# A nanobody against a Blautia phage head-tail connector protein

The target was a phage head-tail connector protein from Blautia.

Target sequence: MAYTETDLEITVDWLKDMLREKSSVADTEIRDLIESCVLELKIAGVQGKLTDPLYRQAVKLYAKAHFGYDSDSEKFLKAFQNLRDSMALSGEYGGGASGL

Starting nanobody, numbered sequentially rather than by an antibody scheme: QVQLQESGGGLVQAGGSLRLSCAASGSTSSINVMGWYRQAPGKEREFVAGINSGGRAGYADSVKGRFTISRDNDTVYLQMNSLKPEDTAVYYCAATVLGGSSRGVIRVYWGQGTQVTVSS

The two are predicted to dock like this:
């Protein structure tokens, strides 16, 4: 597992601040966002933790792409995909899952 | 709403094989990624394998070379070979759905789990 429940809760609060979201109603949506992002990273062969700054940057880009308040969602998705692929090729973050 | 139903679990001796299936039903046209997680007693749920809509598959290090994930439309399969007692767990299917609403909402759906027990 890339994270504990506590790490997930901290990341939810961090993303809420970054997305300017104050409502607890969004907590489930943001948890699902984080879990979906982690799954995408694992499929790509990226390992890491929710406490790692570059991993958190990937989560941030993914959240901005999918949370729905930003007119630049396609730009953020492309940035996420580029970062994901760069991380997968690195010695520090690569490995874990097989590709094709 | 998406519903996931796992099947194929059971008791098997070490070195044996099992094939898990997970069928998705409901509003399945927006499913992006499907995958498998597992949870052993007293441990946290861990990623096993995932596959996206384009067929790219990823695996946890602990199962690489032994497990194969595949997908046929809205059904995902996990072929588990060379099973070890350490693979004993409840296996959960998961699906991510990308919403197309004004918020672009993502949802993750989980199945109820299927028990896999590998005896030594």
């Amino acid at each position: 597992m890339a994270y504990t429940e506590t790490d997930l809760e901290i990341t939810v609060d961090w993303l809420k601040d970054m997305l300017r979201e104050k409502s607890s109603v969004a907590d489930t949506e943001i948890r699902d966002l984080i879990e979906s992002c982690v799954l995408e990273l694992k499929i790509a062969g990226v390992q890491g933790k929710l406490t790692d700054p570059l991993y958190r940057q990937a989560v941030k880009l993914y959240a901005k792409a999918h949370f729905g308040y930003d007119s630049d969602s396609e730009k953020f998705l492309k940035a996420f995909q580029n970062l994901r692929d760069s991380m997968a090729l690195s010695g520090e973050y690569g490995g874990g899952a097989s590709g094709l | 709403q998406v519903q996931l139903q796992e099947s194929g679990g059971g008791l098997v001796q070490a070195g044996g094989s099992l094939r898990l299936s997970c069928a998705a039903s409901g509003s399945t046209s927006s499913i992006n990624v499907m995958g498998w997680y597992r949870q052993a007693p007293g441990k946290e749920r861990e990623f096993v394998a995932g596959i996206n809509s384009g067929g790219r598959a990823g695996y946890a290090d602990s199962v690489k070379g032994r497990f194969t994930i595949s997908r046929d439309n809205d059904t995902v399969y996990l072929q588990m070979n060379s099973l070890k007692p350490e693979d004993t767990a409840v296996y959960y299917c998961a699906a991510t759905v990308l919403g197309g609403s004004s918020r672009g909402v993502i949802r993750v759906y989980w199945g109820q789990g299927t028990q896999v027990t590998v005896s030594s």

All structures and binding outcomes here were computed, and none was measured experimentally.

## The CDR3 loop and the target's 65–73 segment

Replacing G with R at binder position 104 was predicted to strengthen binding greatly. The glycine had only grazed target H66 and G68. The arginine hydrogen-bonded to the backbone of target A65 and D70, lay against H66 and S73, and formed a main-chain hydrogen bond with G68. Its length and hydrogen-bond donors probably suited this exposed backbone. The variant became the template, the best design so far and the basis for further replacements.

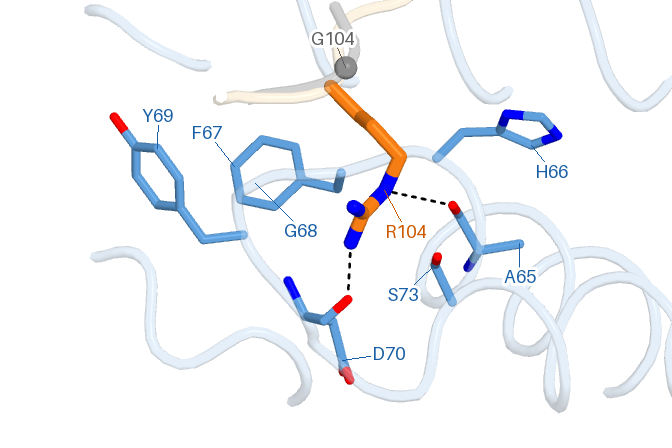
G to R at position 104 near target A65, H66, G68, D70 and S73, with the old side chain gray, the new one orange and target residues blue. These views use one predicted model apiece and draw its polar contacts as dashes; the text goes by what most predictions agree on, which may be fewer bonds.

For A to I at position 57 with R to H at 104, the binding prediction was a loss. In CDR2, either residue at 57 merely brushed target I43. H104 lacked the arginine's hydrogen bonds and made only glancing contact with the target, so its shorter reach was the likelier cause.

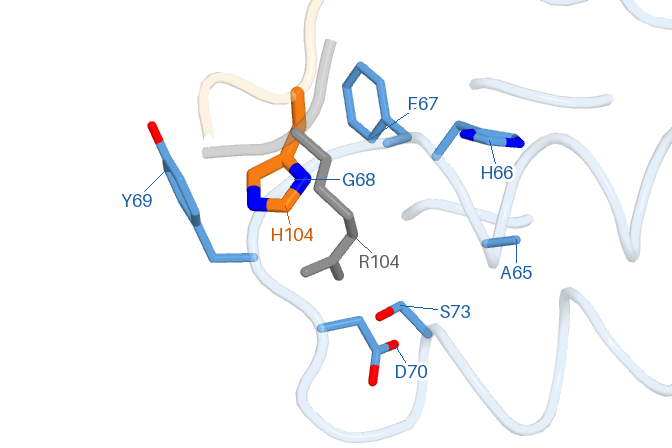
R to H at position 104, with target A65, H66, G68, D70 and S73.

## CDR2 and the area around target I43

The variant with I to L at position 51 and N to R at 52 performed worse than the template in the model. Position 51 stayed at the fringe of target I43. R52 gained a salt bridge to target E40 and leaned on I43, but approached the like-charged R84, while binder R56 lost its packing against I43 and A44. Repulsion and displacement may have outweighed the new ion pair.

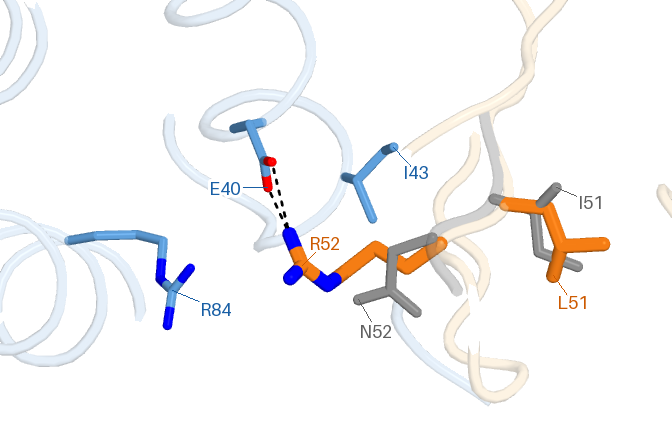
N to R at position 52 and I to L at 51, with target E40, I43 and R84.

The computed effect of G to L at position 58 with R to L at 103 was severely detrimental. The complex could no longer be placed reliably. In the template, G58 had skirted target K42 and I43, while R103 in CDR3 had paired with target E29 and rested against G68 and Y69. Crowding at 58, loss of the charge at 103, or both could have been responsible.

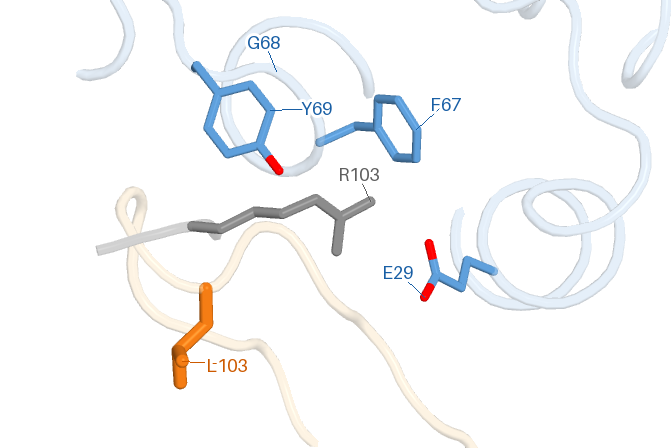
R to L at position 103, with target E29, G68 and Y69.

With G to Y at position 50 and G to S at 58, the nanobody was expected to bind much less strongly. Again no dependable binding arrangement emerged. Both glycines had lain close to target I43, with G50 also near L39, and may have left the room that let this helix approach.

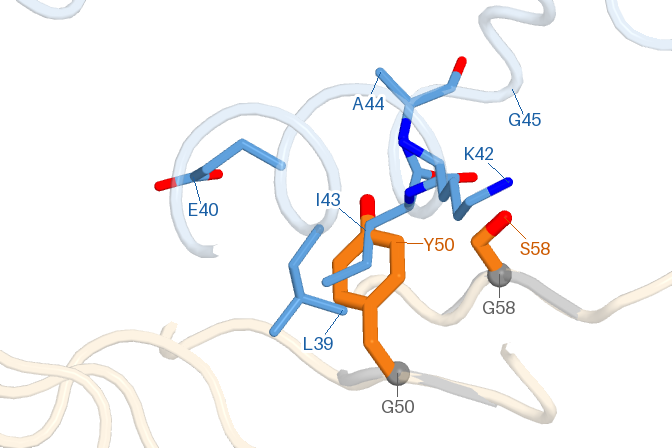
G to Y at position 50 and G to S at 58, laid onto the template's pose beside target L39, K42 and I43.

## CDR3, CDR1 and the helix bearing target D32 and L39

The model suggested that R to L at position 103 with V to H at 108 weakened binding. L103 kept no lasting contact, giving up the salt bridge to target E29, and neighboring R104 lost part of its hold. H108 retained the valine's main-chain hydrogen bond and packing with target D32 and also reached E35. Since this complex held together despite L103, suspicion for the earlier collapse shifted toward L58.

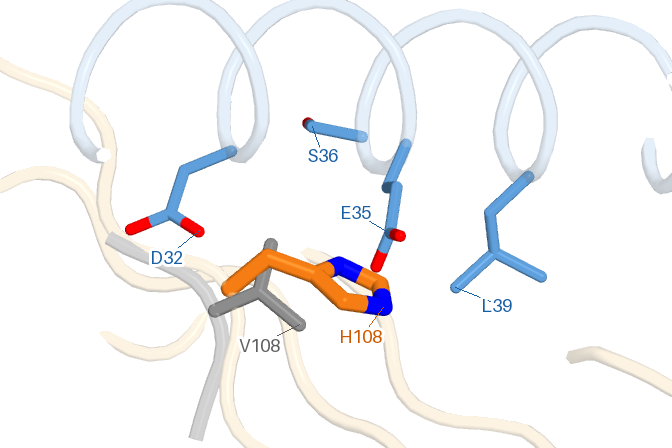
V to H at position 108, with target D32, E35, S36 and L39.

The predicted verdict on R to K at position 107 was a loss of binding. The arginine had formed a salt bridge with target D32, which the lysine hardly reached. Positive charge alone seemed insufficient, perhaps because the pairing needed arginine's longer reach and broad guanidinium group.

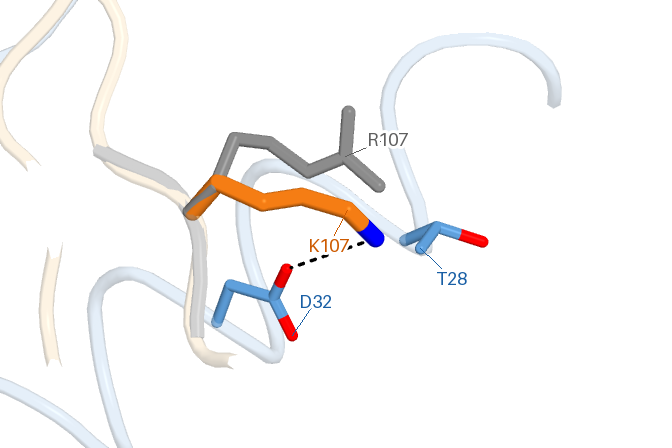
R to K at position 107, with target T28 and D32.

The variant with V to H at position 33 fared far worse than the template in the prediction. This CDR1 valine had nestled against target L39 and I43, and with histidine the model found no convincing complex. A larger, polar ring was probably a poor match for those aliphatic side chains.

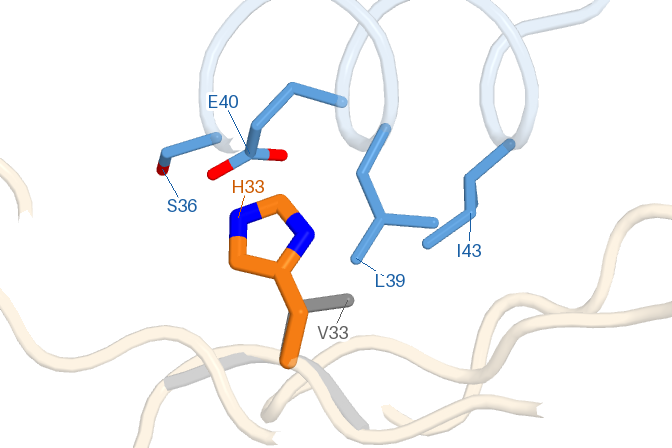
V to H at position 33, laid onto the template's pose beside target L39, E40 and I43.

The modelled effect of I to H at position 106 was unfavorable. The isoleucine had fitted among target L33, S36, Y62 and H66. Histidine kept L33 and H66 and picked up E29, but left S36 and Y62, while binder R103 and R104 also shed contacts. This largely nonpolar site appeared to prefer a branched aliphatic residue.

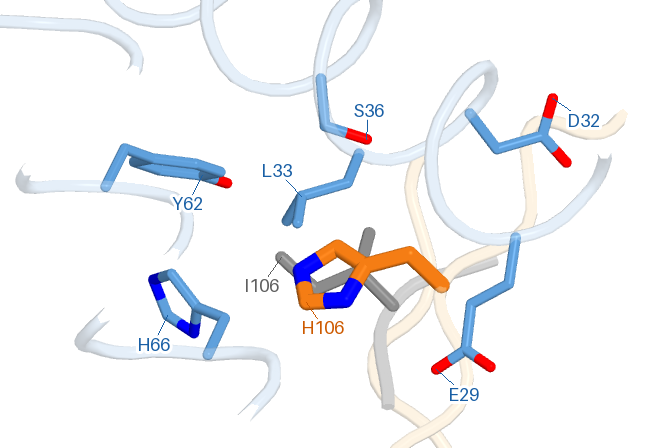
I to H at position 106, with target E29, L33, S36, Y62 and H66.

Changed from R to F at position 104, the nanobody was predicted to bind far more weakly. No trustworthy pose remained. Phenylalanine could not supply the side-chain hydrogen bonds to target A65 and D70, but the starting glycine had lacked them too, so the rigid ring may also have obstructed the loop.

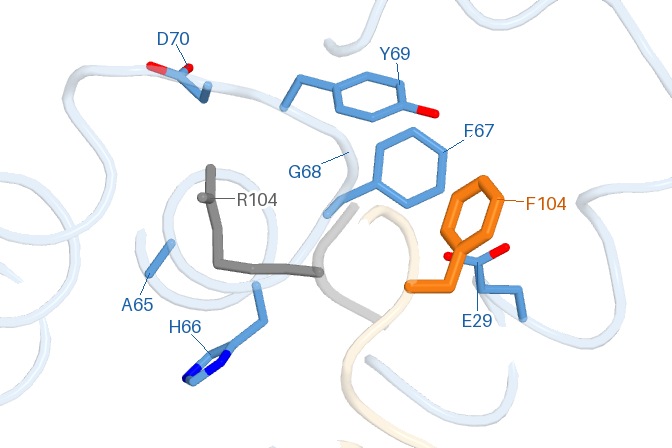
R to F at position 104, laid onto the template's pose beside target A65, H66, G68 and D70.

The prediction was that M to H at position 34 with V to F at 108 strengthened binding. M34 had made no stable contact, and H34 only skimmed target L39 and I43. F108 kept the main-chain hydrogen bond to target D32 and spread its ring along D32, E35, S36 and L39. That wider coverage was a plausible source of the gain, although the replacements were not separated. Binder N32 lost its hydrogen bond to target E40, and V33 and R56 drew away from I43, which framework F47 now met. This variant became the template.

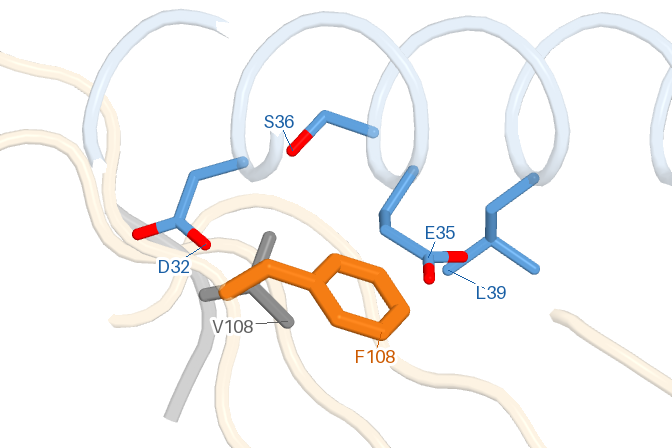
V to F at position 108, with target D32, E35, S36 and L39.

For T to L at position 96 with R to K at 104, the computed result was a large loss. Leucine in CDR3 still touched target S36 but could not reproduce the threonine's hydrogen bond to it. R104 had already withdrawn to slight contact with target H66 in this template, and lysine behaved similarly, which pointed toward position 96.

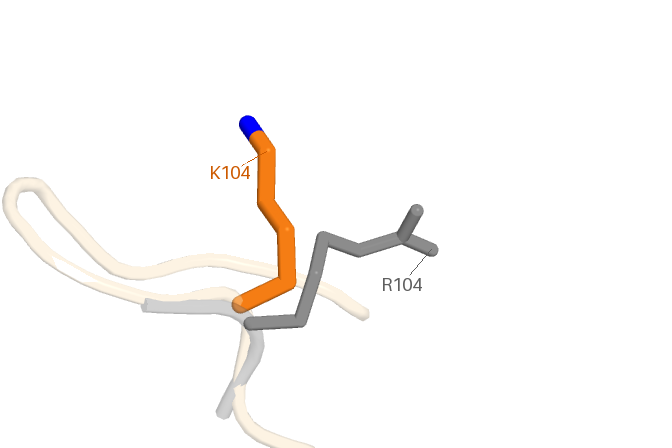
R to K at position 104, with no target residue close enough to be drawn.

The variant with N to D at position 32 was predicted to perform far below the template. The model could not settle on a complex. Binder N32 had sat just within reach of target E40, so introducing a second carboxylate there probably caused repulsion.

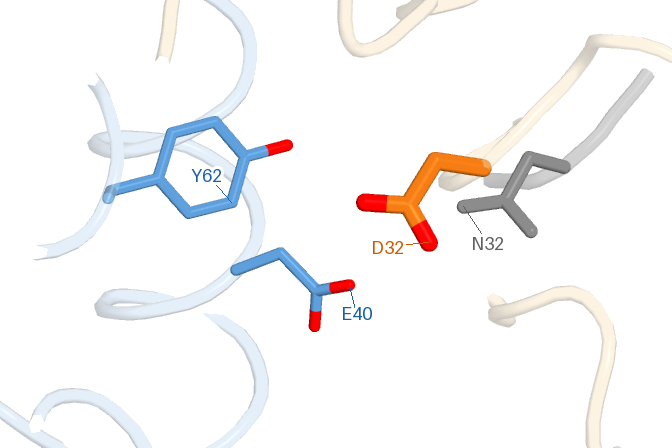
N to D at position 32, laid onto the template's pose beside target E40 and Y62.

The predicted effect of I to F at position 106 with F to V at 108 was strongly detrimental. F106 kept target L33, Y62 and H66, added S36 and made a main-chain hydrogen bond to E29. V108, however, retreated to target D32 alone, and binder T96 lost its hydrogen bond to S36. This supported the value of F108, though the larger ring at 106 may have contributed to the loss.

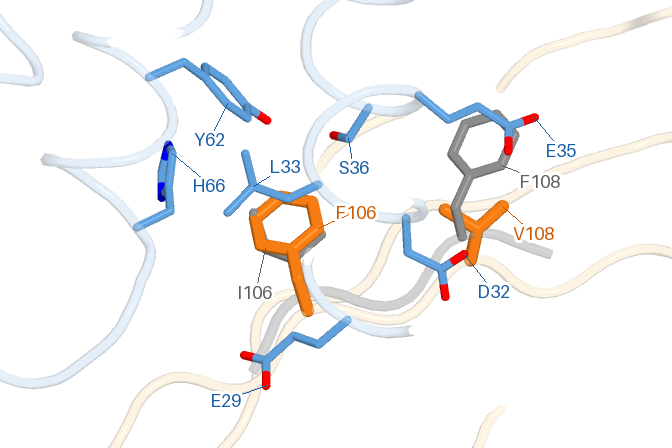
I to F at position 106 and F to V at 108, with target E29, D32, L33, E35, S36, Y62 and H66.

## The contacts around target L39 and I43

With only G to S at position 58, the nanobody was expected to bind much less strongly. Where glycine had scarcely met target I43, serine pressed against it and hydrogen-bonded to the backbone of K42. Meanwhile, binder framework residues Y37 and F47 lost their contacts with target L39 and I43, respectively. Even a small side chain seemed to shift the helix off the framework, consistent with both earlier variants at 58.

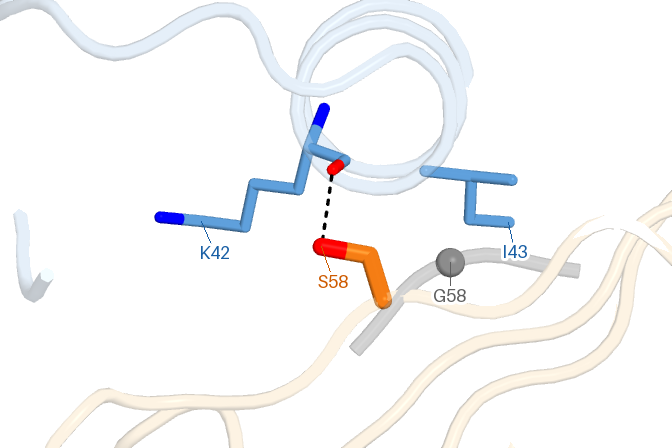
G to S at position 58, with target K42 and I43.

The model indicated that V to P at position 33 with R to K at 104 strengthened binding. Valine had contacted only target L39 in this template, whereas proline's compact ring fitted against L39, E40 and I43. Binder N52 and R56 also closed on I43, although F47 left it. K104 had no persistent target contact, making proline the likelier contributor. Its presence in an improved variant also suggested that L96 had caused the earlier loss. Both replacements were kept.

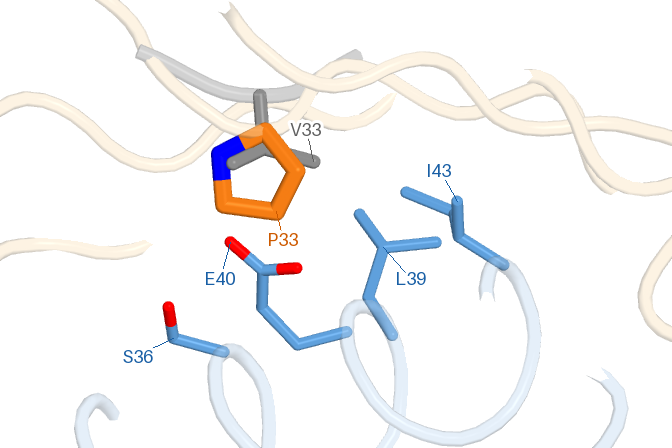
V to P at position 33, with target L39, E40 and I43.

## The interface as a whole

This last variant was the best overall, with a confidently modelled interface and far better predicted binding than the start. It differed from the starting nanobody at P33, H34, K104 and F108.

Final sequence: QVQLQESGGGLVQAGGSLRLSCAASGSTSSINPHGWYRQAPGKEREFVAGINSGGRAGYADSVKGRFTISRDNDTVYLQMNSLKPEDTAVYYCAATVLGGSSRKVIRFYWGQGTQVTVSS

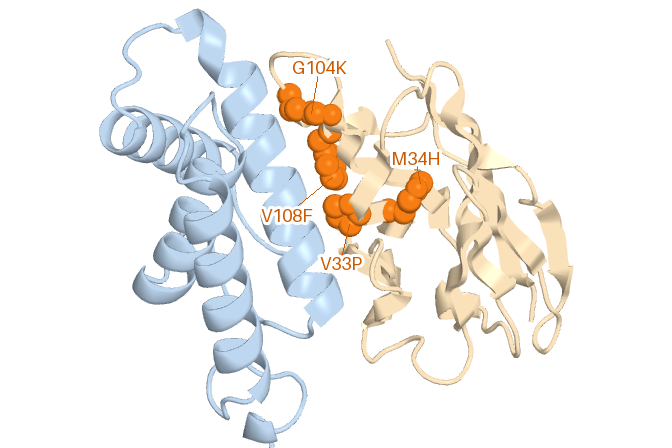
The final complex, with the target pale blue, the binder pale orange and side chains that differ from the start as orange spheres.

The predictions favored close, mostly nonpolar packing along the target helix running through D32, L39 and I43. On the binder, this meant a compact residue such as proline at 33, isoleucine at 106 against target L33, Y62 and H66, and phenylalanine along the helix at 108, supported by framework Y37 and F47. Polar contacts completed the fit: binder T96 with target S36, N52 with E40, R56 with A44 and D85, and R103 with E29. Arginine was preferred to lysine at 107, near target D32. Arginine at 104 helped greatly at first, but the final design accommodated lysine there without steady contact.

The predictions disfavored a side chain at binder position 58, an acid at 32, histidine at 33 or 106, and phenylalanine at 104. Less certainly, because they were tested only in pairs, they argued against bulk at 50, a positive charge at 52, and leucine at 96 or 103. A new hydrogen bond or salt bridge was no assurance of better predicted binding when neighboring packing was lost.